# Side-chain swaps in a minibinder against troponin

Target, troponin from Rhabditida (possibly one domain): MSDFDETLRYGGPQADEQTDDAARKAEERERKKAEVRKRLEEAGAKKKAKKGFLTPERKKKLRKLLMMKAAEDLKQQQLLKAQERQKALASRIIPLPDVDKIDDKGQLEKIYNDMFERVKKLEEEKYDINFTVTQTEAEINELTIAVNDLRGKL

Starting minibinder: MSRRRRRRDRREDRRRRDIERYEDLKEELERLKKYHDELLDAAFDASKGGDKPFEDVYDFAAKISAKFKSLLDALIEELEEQIRRRRRR

Folding the sequences together gives this model.
């Protein structure tokens, strides 16, 4: 990742190719600046034109409608995310026969072997997640200390 | 300063996704445990009829079920602890 990229490592080797990327990034910045300026001008014009338009009651009603729309959008996002997770979990399920149709020892032994193998793979995945989370937590701690040090210098 | 904050936010998002991966593992283990419980109940009910093949199925399930269930319970409990600890942080 880029935690270690704040050093001088990036300073030299990218000059040749960065001219095209720098021009693209400068253009994107200018569009964002123009968009922000346009929003500020619209807000200022609304303020001048709206002397007396936004009563406290209308302002409260507008804010309530915007909060309701945001809450509705959040609920839709959460529903889609839950549906996507259910599909992912369904793809992880190993095929296990209906228990009512199991009628011999060999089939039962196969089912237990399949379940043991799946548990073994899940335990391996658990270990991999633990390694990744531990590394990510160390990176978060480092960044938190750096942010706090900058605050302390003020 | 905003660059370090954005990197920290991305790391927090990844950490949150990794915690969700623990939840997925736990849910799958719980499904396996539920299936195993149903399998053992069905085998026991079938064995009560006195049919020899079903008694052999139940005897086999009983021999390995305690070990398998203990393994599942230990893994589920460990995942629950990892989820709880890491969500606080």
């Amino acid at each position: 990742m880029s935690d270690f990229d704040e050093t001088l490592r990036y300073g030299g080797p990218q000059a040749d190719e960065q001219t095209d990327d720098a021009a693209r990034k400068a253009e994107e910045r200018e569009r964002k600046k123009a968009e922000v300026r346009k929003r500020l001008e619209e807000a200022g014009a609304k303020k001048k034109a709206k002397k007396g338009f936004l009563t406290p009651e209308r302002k409260k009603k507008l804010r309530k409608l915007l909060m309701m729309k945001a809450a509705e959008d959040l609920k839709q996002q959460q529903l889609l995310k839950a549906q996507e997770r259910q599909k992912a979990l369904a793809s992880r399920i190993i095929p296990l026969p209906d228990v009512d149709k199991i009628d011999d020892k060999g089939q039962l032994e196969k089912i237990y072997n399949d379940m043991f193998e799946r548990v073994k793979k899940l335990e391996e995945e658990k270990y991999d997640i633990n390694f990744t989370v531990t590394q990510t937590e160390a990176e978060i701690n480092e960044l938190t200390i750096a942010v706090n040090d900058l605050r302390g210098k003020l | 300063m905003s660059r370090r904050r954005r990197r920290r936010d991305r790391r927090e998002d990844r950490r949150r996704r990794d915690i969700e991966r623990y939840e997925d593992l736990k849910e799958e283990l719980e499904r396996l445990k539920k299936y195993h419980d149903e399998l053992l109940d069905a085998a026991f009910d079938a064995s009560k009829g006195g049919d020899k093949p079903f008694e052999d199925v139940y005897d086999f399930a009983a021999k390995i079920s305690a070990k398998f269930k203990s393994l599942l319970d230990a893994l589920i409990e460990e995942l629950e602890e990892q989820i709880r600890r890491r969500r606080r942080r």

All structures and all changes in binding described here come from computation, not measurement.

1. Swapping binder Glu12 to Arg and Tyr35 to Trp is predicted to weaken binding greatly relative to the starting design, the initial reference. There, Glu12 touches target Ile140, while Tyr35 lies against target Leu96, Val99 and Met115 and hydrogen-bonds to the Pro97 backbone. Trp lacks the hydroxyl and may fit poorly, but the mutant cannot be placed reliably on the target, so the cause is uncertain.

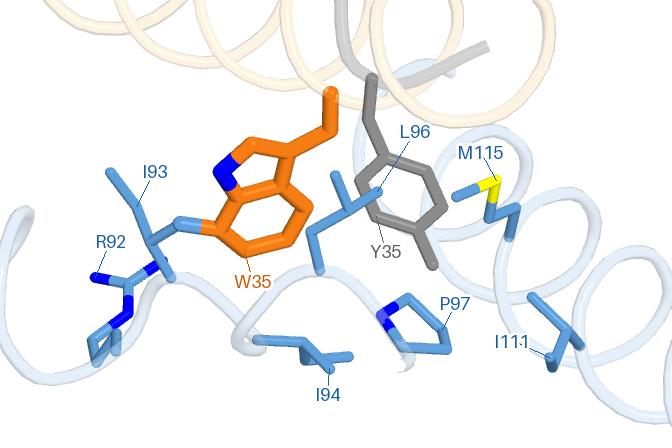
Tyr35 to Trp near target Leu96, Pro97 and Met115, with the old side chain gray, the new one orange and target residues blue. Only one of the repeated predictions is pictured each time, with dashes for its possible hydrogen bonds; a bond that most other predictions lack is treated as absent in the text.

2. The mutant with Arg31 to Trp and Glu78 to Tyr scores far below the reference. Arg31 normally rests on target Ile93, and Glu78 forms a salt bridge with target Lys126 that neutral Tyr cannot keep. That loss may contribute, although no dependable model of the complex emerges.

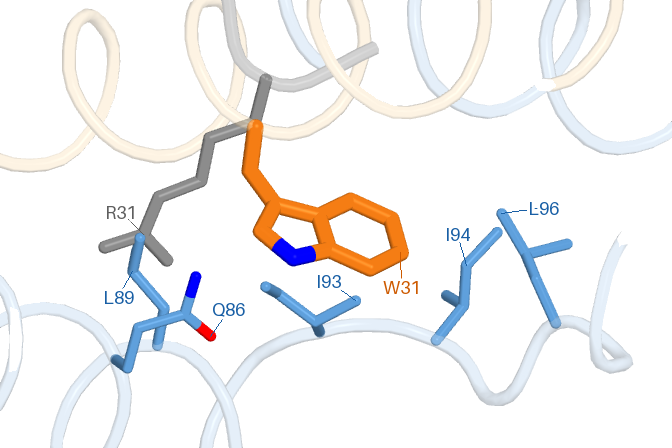
Arg31 to Trp near target Leu89, Ile93 and Leu96.

3. Together, Glu20 to Met, Leu39 to Phe and Leu72 to Ala are predicted to destabilize the complex severely. In the reference, Glu20 pairs with target Lys81, Leu39 sits among target Val99, Leu108 and Tyr112, and Leu72 grazes target Val119. Met forfeits a charge pair and Ala may loosen the binder's own packing, but the mutant's placement is too uncertain to distinguish the swaps.

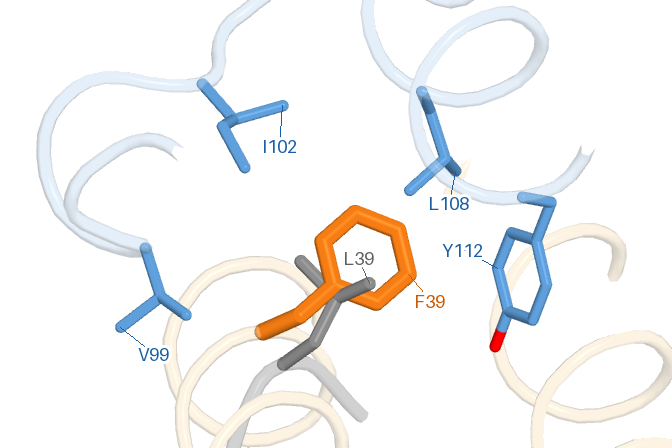
Leu39 to Phe, overlaid on the reference pose, near target Val99, Leu108 and Tyr112.

4. With Leu32 to Tyr and Phe60 to Tyr, the binder is predicted to bind much worse. Leu32 ordinarily meets target Met115, and Phe60 lies across target Lys105, Leu108 and Glu109. Both swaps add bulk and a hydroxyl, which these packed sites may not accommodate; no trustworthy pose is available to check this.

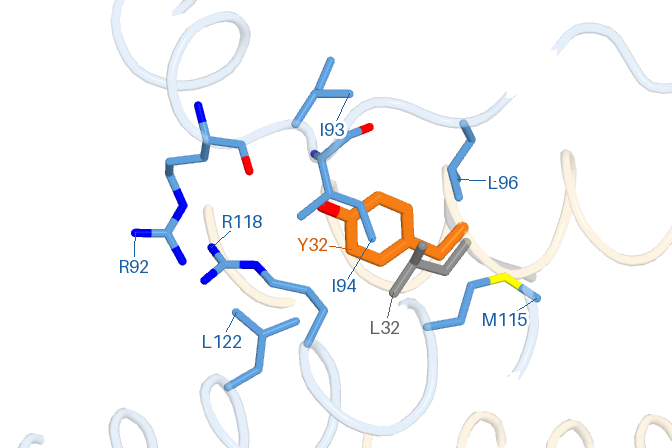
Leu32 to Tyr, overlaid on the reference pose, near target Leu96, Met115 and Leu122.

5. Arg8 to Phe with Arg15 to Leu is predicted to strengthen binding, and this mutant becomes the reference. Phe8 gives up a hydrogen bond to target Thr144 but covers target Ile140 as well as Leu143. Leu15 trades a salt bridge with target Glu137 and contact with Ile140 for packing against Val133 and Glu137. This largely nonpolar stretch of target helix plausibly prefers hydrophobic partners to arginines, though neither swap is tested alone.

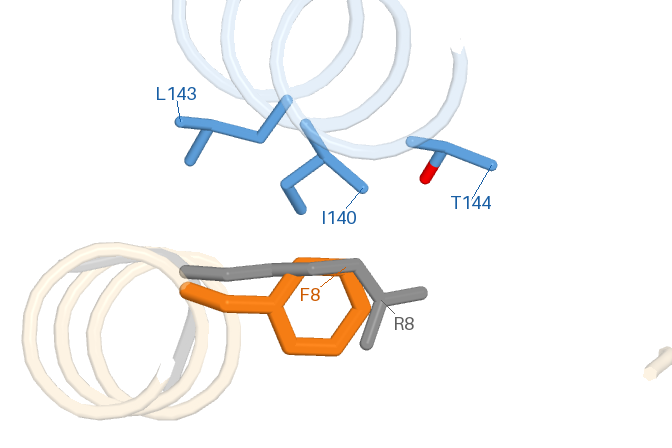
Arg8 to Phe beside target Ile140, Leu143 and Thr144.

6. Arg14 to Ser plus Phe68 to Val is far inferior by the score. Ser14 scarcely reaches target Thr136, on which Arg14 rested. Phe68 spanned target Tyr112, Met115, Phe116 and Val119, whereas Val68 retains only Phe116, and binder Leu32 also loses target Met115. The smaller side chain probably leaves this hydrophobic patch underfilled.

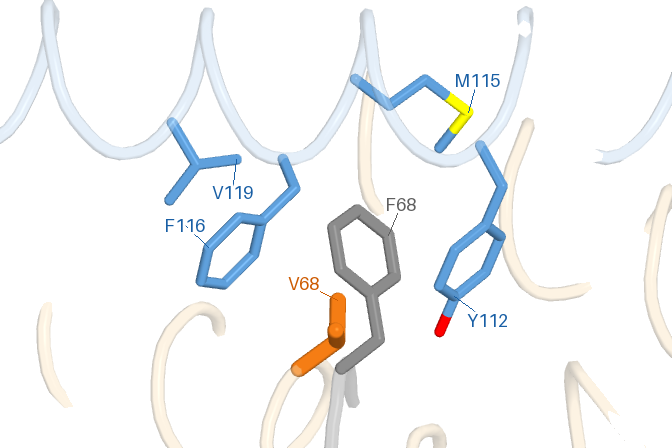
Phe68 to Val beside target Tyr112, Met115, Phe116 and Val119.

7. A large predicted weakening of binding follows Leu32 to Val and Tyr35 to Phe. Val32 only brushes target Met115 and Val119. Phe35 keeps target Ile111 and Met115 but loses Leu96, Val99 and the hydrogen bond to the Pro97 backbone. The tyrosine hydroxyl may therefore anchor the target loop, although the shorter residue at 32 could share responsibility.

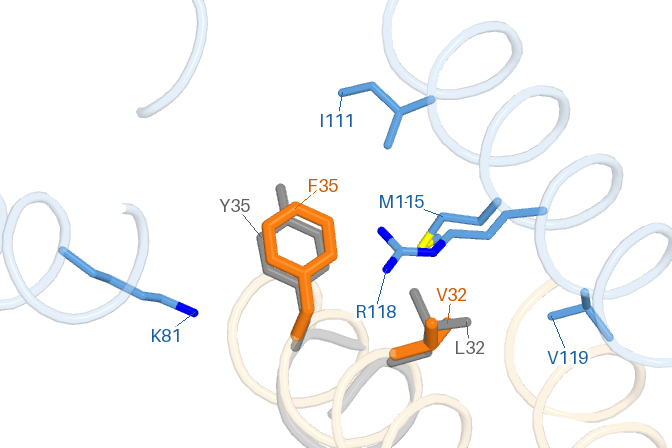
Tyr35 to Phe and Leu32 to Val, with the old binder overlaid on the new pose, near target Ile111, Met115 and Val119.

8. The mutant carrying Arg4 to Leu and Leu39 to Trp scores about level with the reference, which stays unchanged. Leu4 keeps target Val147 and adds Leu150. Trp39 leaves target Val99, reaches Ile111 and Met115, and hydrogen-bonds to the Leu108 backbone, but binder His36 loses its hydrogen bond to target Tyr112. Gains and losses seem to cancel. Since Trp fits, bulk at 39 is an unlikely sole explanation for mutant 3.

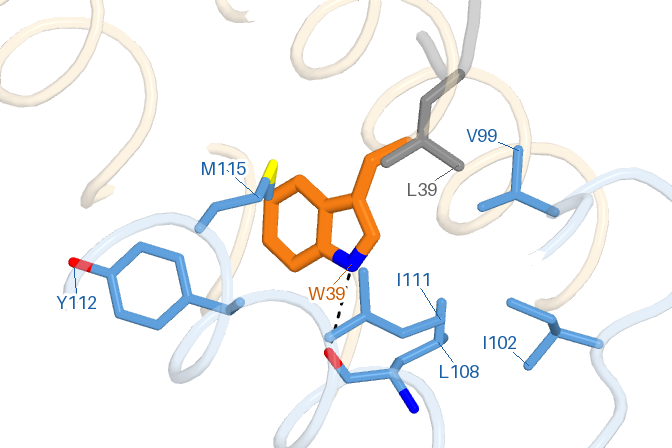
Leu39 to Trp among target Leu108, Ile111, Tyr112 and Met115.

9. Arg14 to Thr, Phe60 to Ala and Phe68 to Asn yield a mutant predicted to bind far worse, with no reliable pose. Arg14 had touched target Thr136, and the two rings had covered the target helix from Lys105 to Val119. Replacing both with small or polar groups probably removes much of the buried hydrophobic surface.

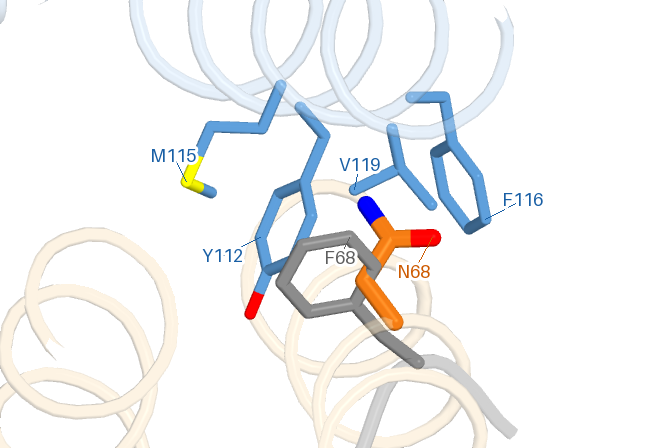
Phe68 to Asn, overlaid on the reference pose, near target Tyr112, Met115, Phe116 and Val119.

10. Combining Leu32 to Asn with Leu39 to Met is predicted to destabilize the complex greatly, and the mutant's position is unresolved. Met preserves the nonpolar character that faces target Val99, Leu108 and Tyr112. Asn, however, would put an amide beside target Met115, where desolvation is likely to be costly.

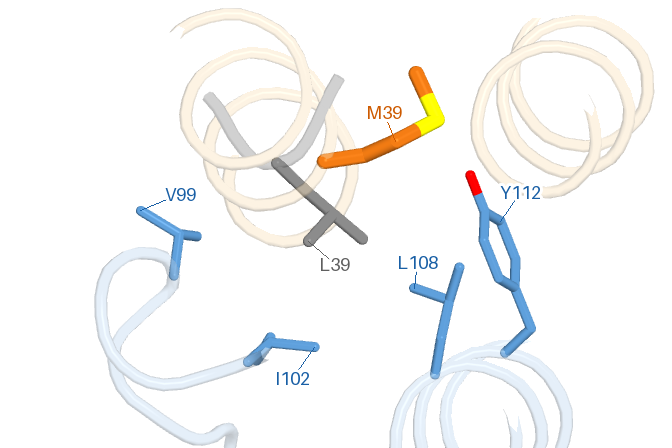
Leu39 to Met, overlaid on the reference pose, near target Val99, Leu108 and Tyr112.

11. Phe60 to Ile and Glu78 to Val together score far below the reference. Ile60 holds target Lys105 but loses Leu108 and Glu109, while Val78 forfeits the salt bridge to target Lys126 and hardly contacts it. The binder also shifts, suggesting that the ring, the charge pair or both help position its second helix.

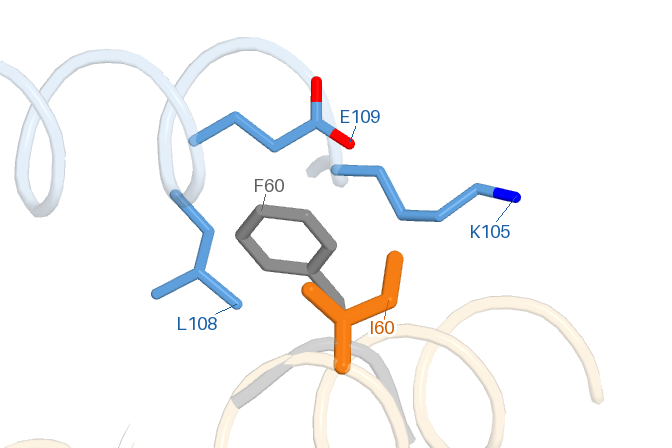
Phe60 to Ile, with the old binder overlaid on the new pose, near target Lys105, Leu108 and Glu109.

12. Swapping Phe54 to Met and Leu79 to Gln is predicted to weaken binding sharply. In the reference, Phe54 leans on target Asp103 and Leu79 on target Lys126. These modest contacts do not explain so large an effect, and the mutant has no credible placement.

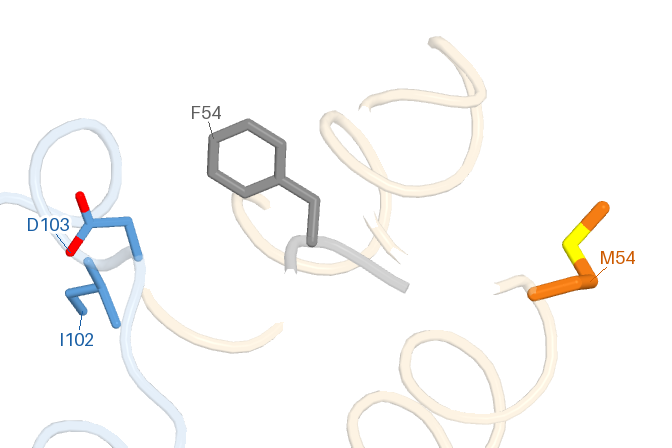
Phe54 to Met, overlaid on the reference pose, near target Ile102 and Asp103.

13. The mutant with Glu27 to Asp, Leu39 to Met and Val57 to Gly is superior by the score and becomes the reference. Asp27 keeps the salt bridge to target Arg85, while Gly57 sheds the packing of Val57 against target Asp104 and Lys105. Met39 exchanges target Val99 for Ile102 and Ile111, retaining Leu108 and Tyr112. Its flexible chain may fill this pocket better, but the gain belongs to the swaps jointly. Its presence here also points to Asn32 as the likelier liability in mutant 10.

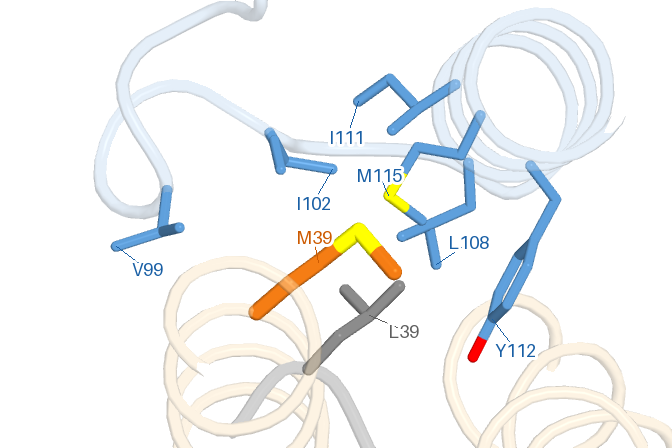
Leu39 to Met among target Ile102, Leu108, Ile111 and Tyr112.

14. Leu15 to Phe, Leu32 to Val and Tyr58 to Phe are predicted to make binding much worse, leaving no convincing pose. Leu15 had lain against target Val133 and Glu137 and Leu32 against target Met115, with Tyr58 just skimming target Leu108. Val32 recurs from mutant 7, which hints that it is too short, though it is never tested alone.

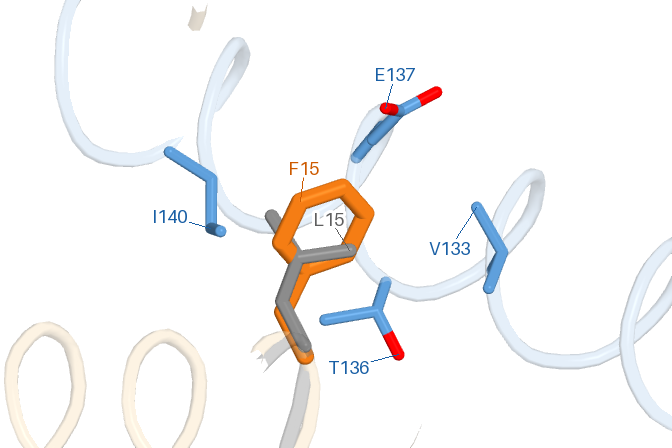
Leu15 to Phe, overlaid on the reference pose, near target Val133, Glu137 and Ile140.

15. Glu28 to Lys with Phe68 to Trp scores far below the reference. Glu28 bridges target Arg92 and Arg118, so Lys would replace attraction with repulsion. Trp68 may also overfill the patch formed by target Tyr112, Met115, Phe116 and Val119. Both explanations are inferences, as the modelled complex is unreliable.

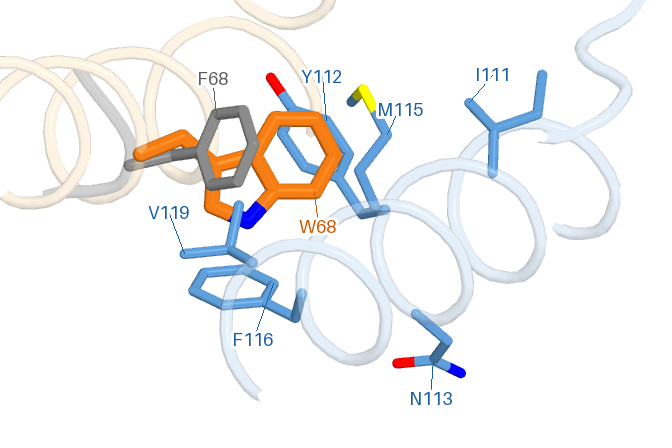
Phe68 to Trp, overlaid on the reference pose, near target Tyr112, Met115, Phe116 and Val119.

16. Asp24 to Leu and Glu38 to Arg are predicted to stabilize the complex, and both enter the reference. Leu24 abandons a salt bridge with target Arg85 to nestle against target Ala88 and Leu89. Arg38 lies along target Val99, which Glu38 only grazed. Added nonpolar contact may account for the gain, particularly as binder Asp27 still pairs with target Arg85.

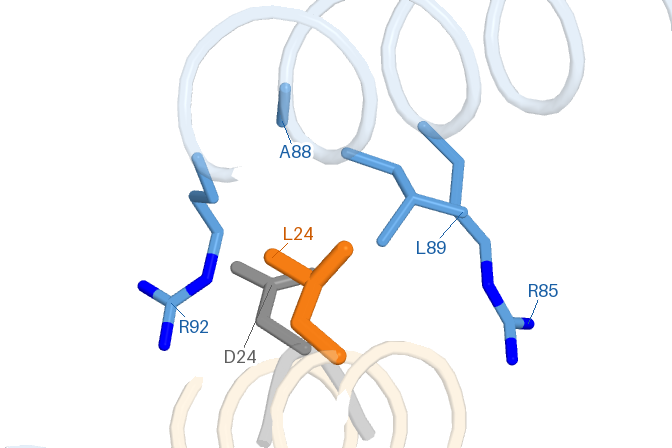
Asp24 to Leu near target Arg85, Ala88 and Leu89.

17. Leu25 to Met with Leu79 to Gln is inferior by the score. Met25 meets the same target residues as Leu25 (Leu122, Glu125, Lys126 and Ile129), but Gln79 largely withdraws from target Lys126. Leucine may suit the aliphatic stem of that lysine better. This decline is milder than that of mutant 12, suggesting that the Phe54 swap contributed there.

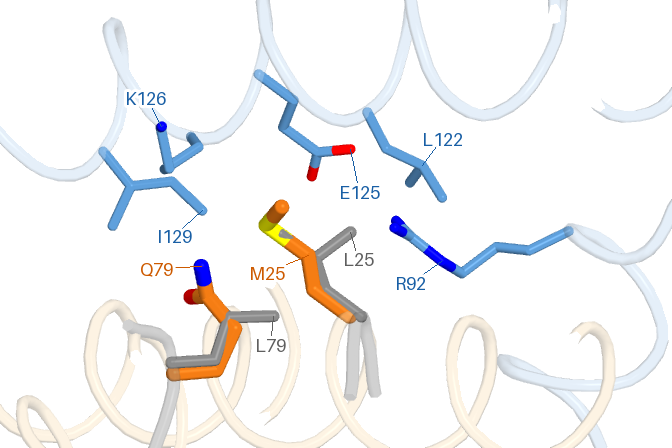
Leu25 to Met and Leu79 to Gln near target Leu122, Glu125, Lys126 and Ile129.

The best design is mutant 16, which scores far above the start and has a confidently predicted interface. It carries Phe8, Leu15, Leu24, Asp27, Arg38, Met39 and Gly57.

Final sequence: MSRRRRRFDRREDRLRRDIERYELLKDELERLKKYHDRMLDAAFDASKGGDKPFEDGYDFAAKISAKFKSLLDALIEELEEQIRRRRRR

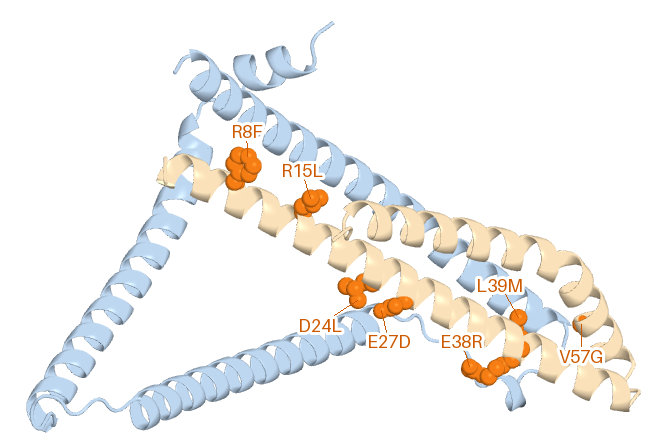
The final complex, with the target pale blue, the binder pale orange and side chains that differ from the start as orange spheres.

Overall, the predictions favor a binder that covers the target's hydrophobic helical face with closely fitted side chains. At the centre, they favor binder Leu32 against target Met115, Phe60 and Phe68 along target Lys105 to Val119, and Tyr35 hydrogen-bonded to the target Pro97 backbone. Position 39 accepts several hydrophobic residues, with Met in the best design. Farther out, they favor nonpolar residues at binder positions 8, 15 and 24, facing target Ile140, Val133 and Leu89 respectively, and a long side chain at 38 over target Val99. Acids remain favored at binder positions 27, 28 and 78, opposite target Arg85, the Arg92 and Arg118 pair, and Lys126. Although every swap is tested in combination, the predictions argue against shrinking, enlarging or adding polarity to binder residues 32, 60 and 68, replacing Tyr35, Phe54 or Leu79, and removing or reversing the charge at 28 or 78.